# Side-chain replacements in a minibinder against a Klebsiella DsbA family protein

The target is a DsbA family protein from Klebsiella.

Target sequence: MHSTVKQPPPLVEFFSFYCGPCYAFAERINVDTAIRKRLPDDMKLEKYHVSQMGPLGPALTEAWAVAQYAGVDGKVEKLLFEGLQVKRDIKTAADIVMVFNQLGITSEKYAEMQSNFMVKALIARQDNLVEK

Starting minibinder: QLEEVTLEGENITDEEAKEIIVDAVEELIKELKRKGKSALVINPPEFESKSPGRKRFKLKFRRV

In silico complex, binder last:
């Protein structure tokens, strides 16, 4: 069986918030922005989080899905990279939720989005594409 | 069938690395559209310093 739920994205980038080179790629060099400017109008760059790196890998994949669903992925990306690699003050799933709190998303709203079917589909989509 | 391509650069600036990577992505996308397919997957990058003042990157692509 092959699901044809939607037109698959033609360009997918895998990253991890634990990955040092990924942080450089996204924040110092701004390769993602440059790629988006060069893409054909009918193509979008999708970024998928890899769950296998670090103790919070799966929780971070969920957070990335929530961030994309809520439209705050650019801001969340910076805060999670900084919190994991620079400040090193993100150690639990609750610490991840506090990042969203800084952006005005309450813990209650985050929990609501965790249960959202579209967010669960985004999580599964990321995990399925990481499979080799 | 999966196909894997590796892109490397040495002794380069951040701006040069960005241009090399973006040009390669464009080329690979054109190839995918010519073949009427599928997705280009960009794996997490590797960056390393090979010697004082020199940097190396490595980036793997897969076509699905």
């Amino acid at each position: 069986m092959h699901s044809t739920v939607k037109q698959p994205p033609p360009l997918v980038e895998f990253f991890s918030f634990y990955c040092g080179p990924c942080y450089a790629f996204a924040e110092r060099i701004n390769v993602d922005t440059a790629i988006r400017k060069r893409l054909p109008d009918d193509m979008k760059l999708e970024k998928y989080h890899v769950s296998q790196m670090g103790p919070l890998g799966p929780a971070l994949t969920e957070a990335w899905a929530v961030a994309q669903y809520a439209g705050v992925d650019g801001k969340v990306e910076k805060l999670l990279f900084e919190g994991l690699q620079v400040k090193r003050d993100i150690k639990t799933a609750a610490d991840i939720v506090m990042v969203f709190n800084q952006l005005g998303i309450t813990s209650e709203k985050y929990a609501e989005m965790q249960s959202n079917f579209m967010v669960k589909a985004l999580i599964a989509r990321q995990d399925n594409l990481v499979e080799k | 069938q999966l196909e894997e391509v590796t892109l490397e650069g040495e002794n380069i600036t951040d701006e040069e690395a960005k241009e090399i990577i973006v040009d390669a992505v464009e080329e690979l996308i054109k190839e995918l559209k010519r073949k009427g397919k599928s997705a280009l997957v960009i794996n997490p990058p590797e960056f390393e310093s090979k010697s004082p003042g020199r940097k190396r990157f490595k980036l793997k692509f897969r076509r699905v």

All structures and binding outcomes described here are computed predictions rather than measurements.

## D to T at position 23, I to L at 42, L to F at 59

The T23/L42/F59 variant is predicted to bind the target worse than its parent, the starting design. In the parent, D23 forms a salt bridge with target R38, I42 makes backbone hydrogen bonds with target V12 and F14, and L59 rests against target F25. The variant cannot be placed reliably, so the responsible replacement is unknown.

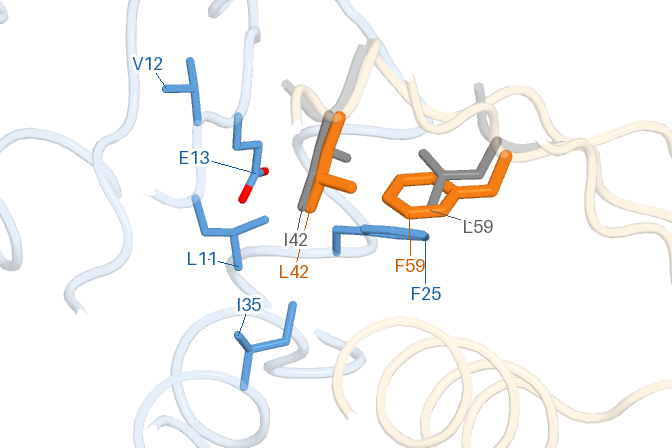
I to L at position 42 and L to F at 59, with old side chains gray, new ones orange, and target L11, V12, E13, F25 and I35 blue. Each close-up shows one of several predicted models, with close polar atoms joined by dashes; only those that persist from model to model count as bonds in the text.

## I to M at position 21, I to S at 29

In the M21/S29 variant, the modelled association is weaker than in the parent. Both helix positions keep their partners, target F25 and M43 respectively, while binder K18 trades contact with target A34 for a hydrogen bond to the backbone of target I29. Small, polar serine may cover target M43 less well than isoleucine, although M21 could also contribute.

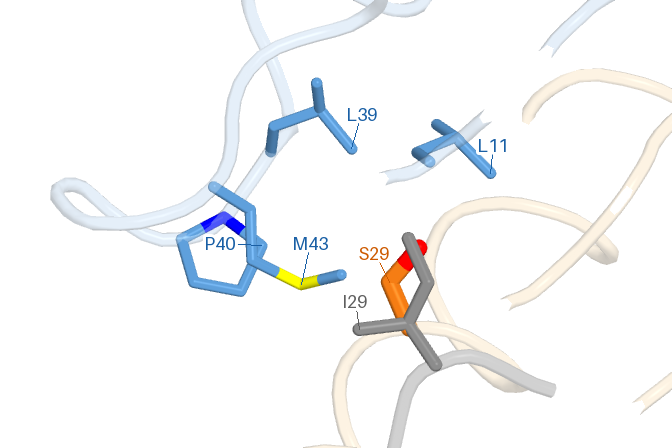
I to S at position 29, with target L11, L39, P40 and M43.

## D to W at position 14, L to V at 59

With W14 and V59, the complex is expected to remain about as stable, and the parent is retained. Position 14 exchanges its salt bridge to target R28 for packing against target A24, and the shorter V59 no longer reaches target F25. The lost contacts may be dispensable, or offset by new ones such as that between binder L32 and target P9.

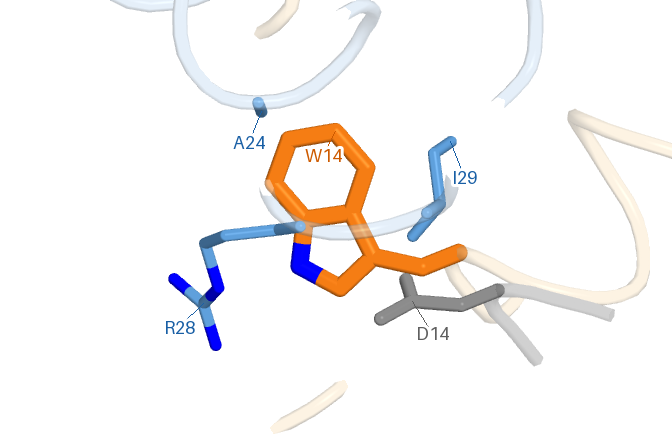
D to W at position 14, with target A24, R28 and I29.

## V to L at position 22, I to W at 42

The computed affinity of the L22/W42 variant declines relative to the parent. Originally, helix residue V22 sits against target A34 and R38, and strand residue I42 against target L11 and E13. Both replacements add bulk, so crowding is plausible, but there is no dependable structure to confirm it.

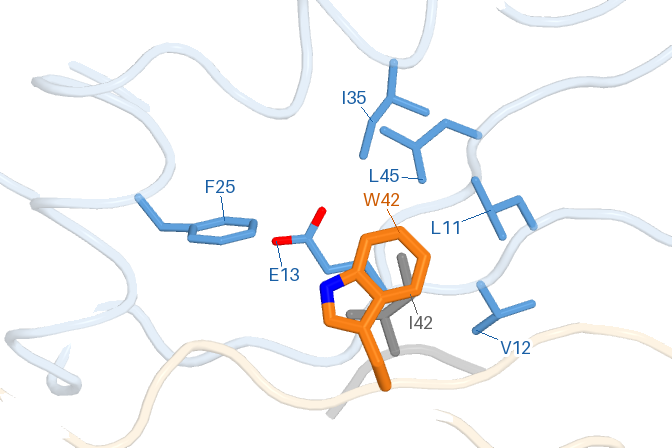
I to W at position 42, with target L11, V12, E13, F25, I35 and L45.

## I to V at position 21, E to Y at 46

Grafting V21 and Y46 onto the parent loosens its predicted grip on the target. The parent's I21 leans on target F25, whereas E46, on a strand, only grazes target P21. Valine shortens the former and tyrosine swaps the latter's charge for a ring, but the variant's placement is too uncertain to explain the loss.

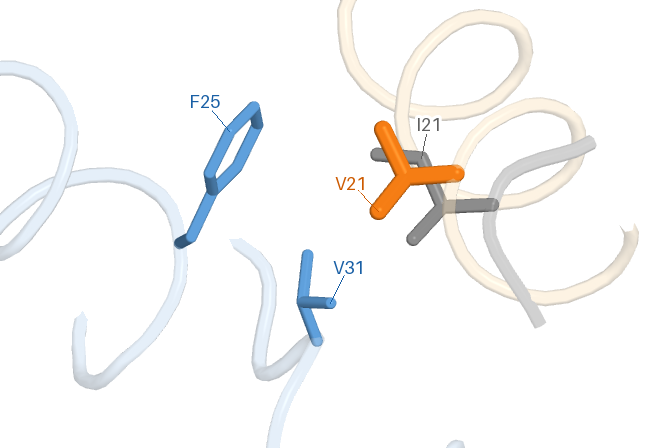
I to V at position 21, with target F25 and V31.

## D to L at position 23, L to R at 59

The predicted effect of L23 and R59 is to weaken binding, and no trustworthy arrangement emerges. Leucine cannot reproduce the salt bridge from D23 to target R38, and arginine brings a charge to where L59 meets the nonpolar ring of target F25. Either could be costly.

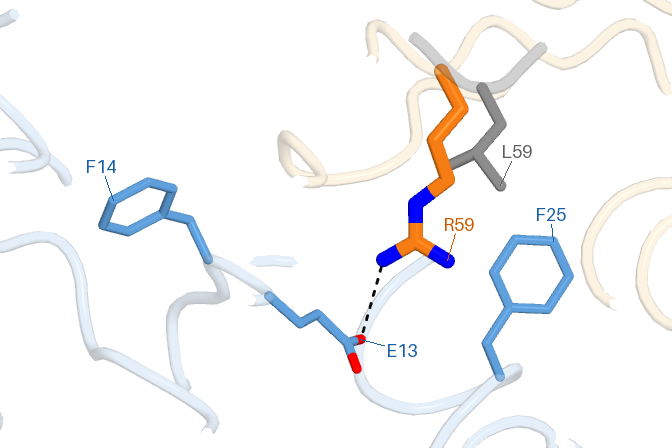
L to R at position 59, with target E13, F14 and F25.

## E to T at position 26, L to I at 40, N to V at 43

The T26/I40/V43 variant is predicted to bind worse. In the parent, E26 pairs with the charge of target R38, L40 makes backbone hydrogen bonds with target P10 and V12, and N43 brushes target F14. Losing the salt bridge or altering the strand's packing might matter, but the new contacts are unresolved.

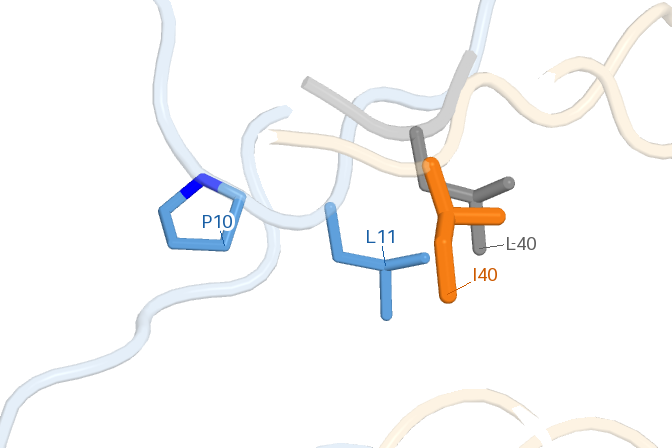
L to I at position 40, with target P10 and L11.

## L to R at position 2, N to E at 43

In the R2/E43 variant, the modelled association is far stronger, and this design becomes the parent. Both positions lie in loops. Position 2 has no persistent target contact before or after, and E43 skims target F14 just as asparagine does. The contacts therefore do not explain this large gain, and neither new charge can be credited alone.

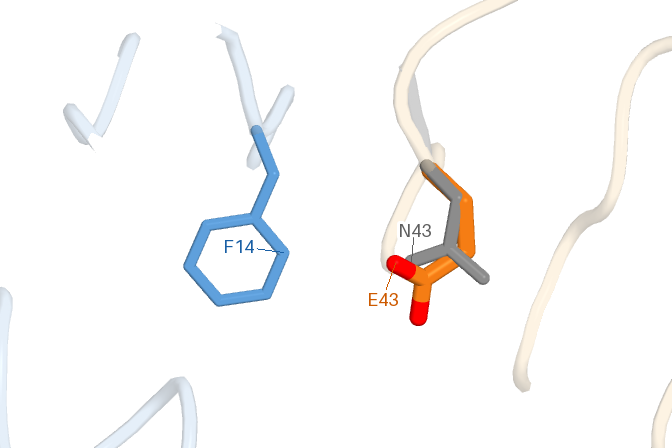
N to E at position 43, with target F14.

## V to F at position 22, S to Y at 38

Owing to F22 and Y38, the predicted complex weakens greatly. Aromatic rings replace V22, which lies against target A34 and R38, and strand residue S38, which lightly meets target P8, P9 and P10. The variant has no well-defined binding geometry, but together with the earlier leucine it suggests limited room at position 22.

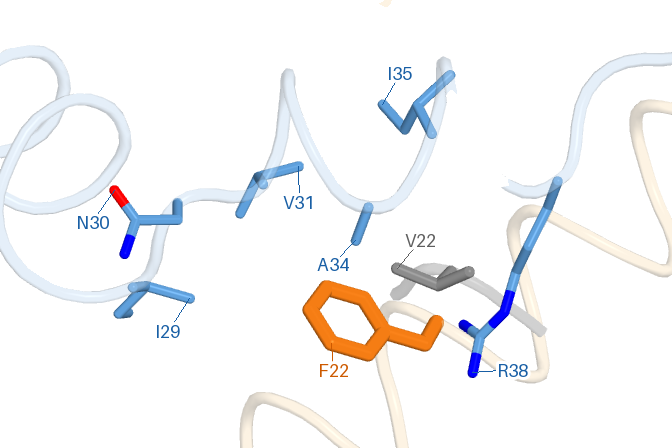
V to F at position 22, with target V31, A34, I35 and R38.

## D to G at position 23, L to V at 40

The computed affinity of the G23/V40 variant falls far below the parent's. V40 preserves the backbone hydrogen bonds and the contact with target L11, though with a smaller side chain. G23 loses the salt bridge to target R38, and glycine also tends to destabilize helices. Both effects may contribute, as may thinner packing at position 40.

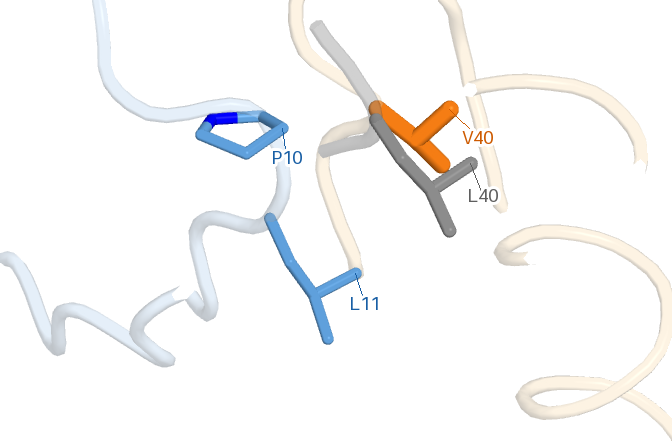
L to V at position 40, with target P10 and L11.

## A to V at position 39, V to I at 41, F to M at 47

Introducing V39, I41 and M47 improves the predicted grip, and all three strand replacements are carried forward. I41 keeps target F14 and extends to target L129. M47 retains target P21, F25 and I29 but releases A24, while V39 makes only glancing contacts where alanine packs against target P8 and P10. The added hydrophobic reach of I41 is a plausible cause, though it is not tested alone.

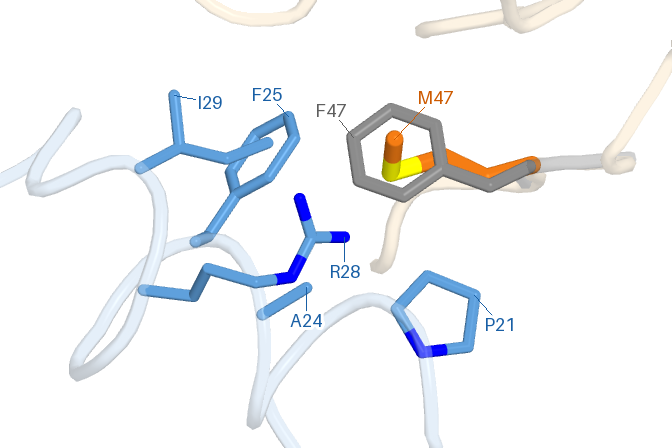
F to M at position 47, with target P21, A24, F25, R28 and I29.

## P to M at position 44, R to F at 63

The expected effect of M44 and F63 is to strengthen binding, and the variant becomes the parent. Proline in this loop touches only target F14, whereas methionine also reaches target F15, C19, C22, V50 and M53. Its flexible chain appears to fill a largely nonpolar pocket, and the gain comes despite binder K33 losing its salt bridge to target D42. Position 63 makes no lasting contact in either form, although an indirect contribution remains possible.

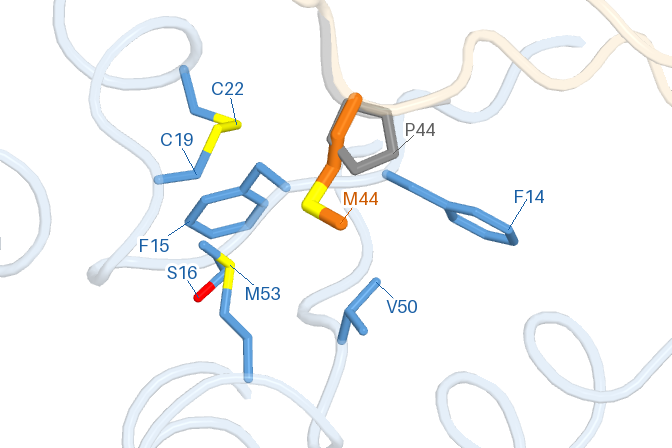
P to M at position 44, with target F14, F15, C19, C22, V50 and M53.

## K to R at position 18, I to L at 42, V to Q at 64

The R18/L42/Q64 variant is predicted to bind about as well as the parent, which is kept. On the helix, R18 adds a hydrogen bond to the backbone of target I29. L42 reproduces isoleucine's packing and strand pairing, and terminal position 64 stays peripheral. Leucine thus seems acceptable at 42, so the loss in the first step may stem from its companion replacements or its different parent.

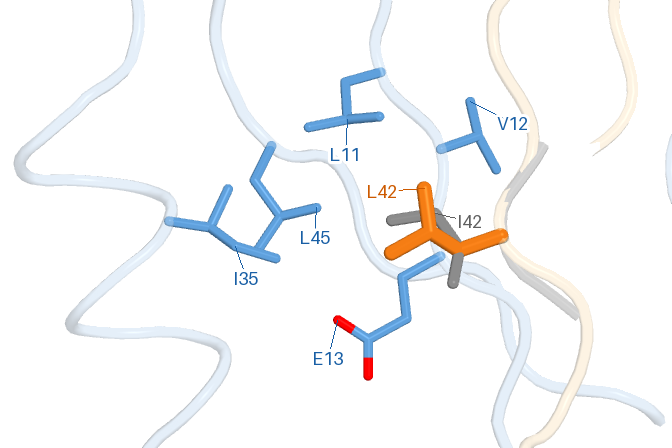
I to L at position 42, with target L11, V12, E13, I35 and L45.

## K to R at position 18, I to V at 21, K to R at 33

In the R18/V21/R33 variant, the modelled association is about as strong as before, and the parent stays. R18 again bonds to the backbone of target I29, and R33 forms a salt bridge with target D42, while V21 keeps target V31 but loses F25. These changes along the helix may cancel, or each may matter little.

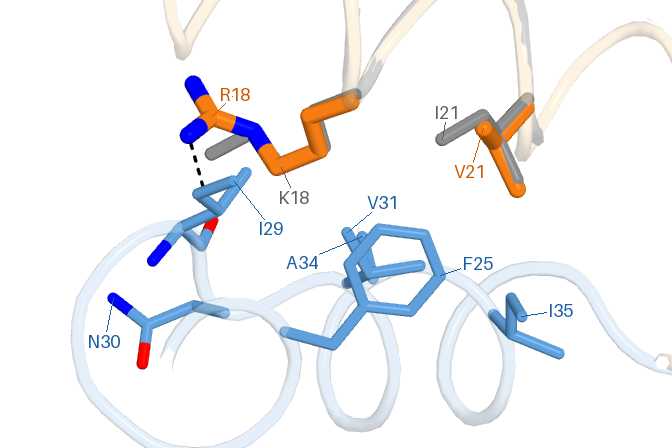
K to R at position 18 and I to V at 21, with target F25, I29, V31 and A34.

## I to N at position 21, R to H at 62

Owing to N21 and H62, the predicted complex weakens sharply. N21 remains beside target F25 but loses V31, and strand residue H62 lacks arginine's hydrogen bond to the backbone of target K132. Binder V22, I41 and M47 also shed hydrophobic contacts. A polar amide probably suits this nonpolar patch poorly, though position 62 may share the responsibility.

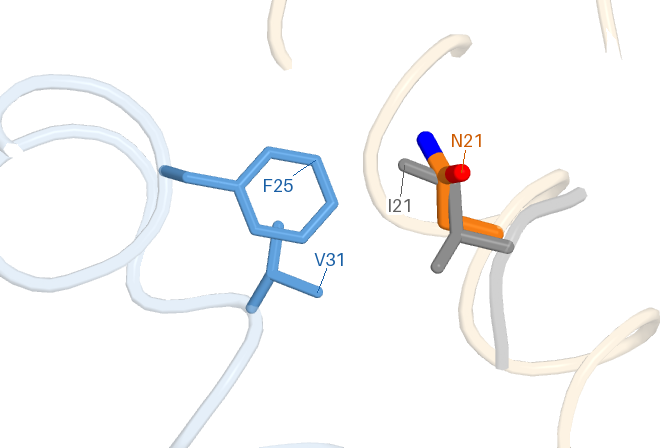
I to N at position 21, with target F25 and V31.

## I to Y at position 21, M to V at 44

The computed affinity of the Y21/V44 variant declines relative to the parent. Y21 keeps target F25 and V31, while the shorter V44 holds target F14, F15, C19 and V50 but falls short of C22 and M53. Incomplete filling of the pocket is a reasonable inference, although tyrosine's bulk may carry its own cost.

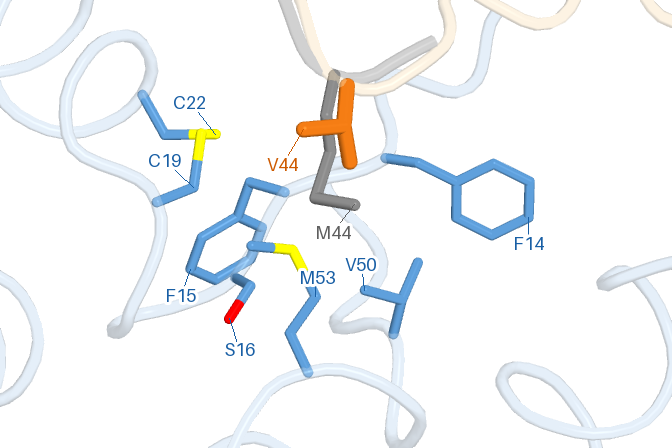
M to V at position 44, with target F14, F15, C19, C22, V50 and M53.

## I to F at position 41, M to H at 44

Grafting F41 and H44 onto the parent greatly loosens its predicted grip. F41 retains target F14 and L129 and adds V12. H44, however, gives up methionine's packing and makes only a backbone hydrogen bond with target F14. The rigid, polar ring seems ill suited to the pocket, though an effect of F41 cannot be excluded.

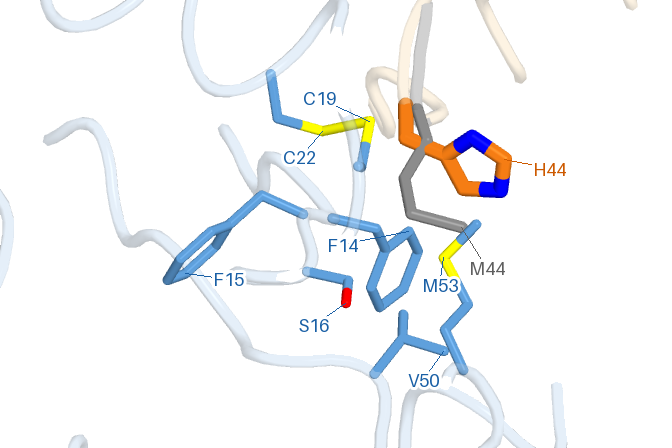
M to H at position 44, with target F14, F15, C19, C22, V50 and M53.

## The resulting design and the target's preferences

The best design is predicted to bind far better than the start. It carries L to R at position 2, A to V at 39, V to I at 41, N to E at 43, P to M at 44, F to M at 47 and R to F at 63.

Final sequence: QREEVTLEGENITDEEAKEIIVDAVEELIKELKRKGKSVLIIEMPEMESKSPGRKRFKLKFRFV

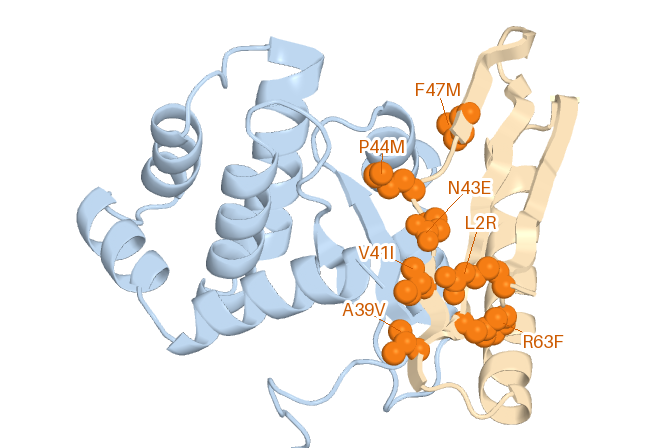
The whole final complex, with the target pale blue, the binder pale orange and side chains that differ from the start as orange spheres.

The predictions favor a binder strand whose positions 40 and 42 pair with the backbone of target P10, V12 and F14. Its preferred side chains are aliphatic: leucine at 40, isoleucine at 41 reaching target L129, and isoleucine or leucine at 42. Beyond the strand, they favor a long, flexible, nonpolar residue at 44, with methionine reaching target C22 and M53, while binder P45 and M47 cover target P21 and F25.

On the helix, the favored pattern is isoleucine at 21 against target F25 and V31, compact valine at 22, a hydrophobic residue at 29, and acidic residues at 23 and 26 facing target R38. Binder R2 and E43 are favored as a pair, for reasons the contacts do not reveal.

Because every step combines replacements, the cautions remain inferences. The predictions argue against added bulk at binder position 22, tryptophan at 42, small polar residues at 21 or 29, removal of the acids at 23 and 26, and a short or polar side chain at 44.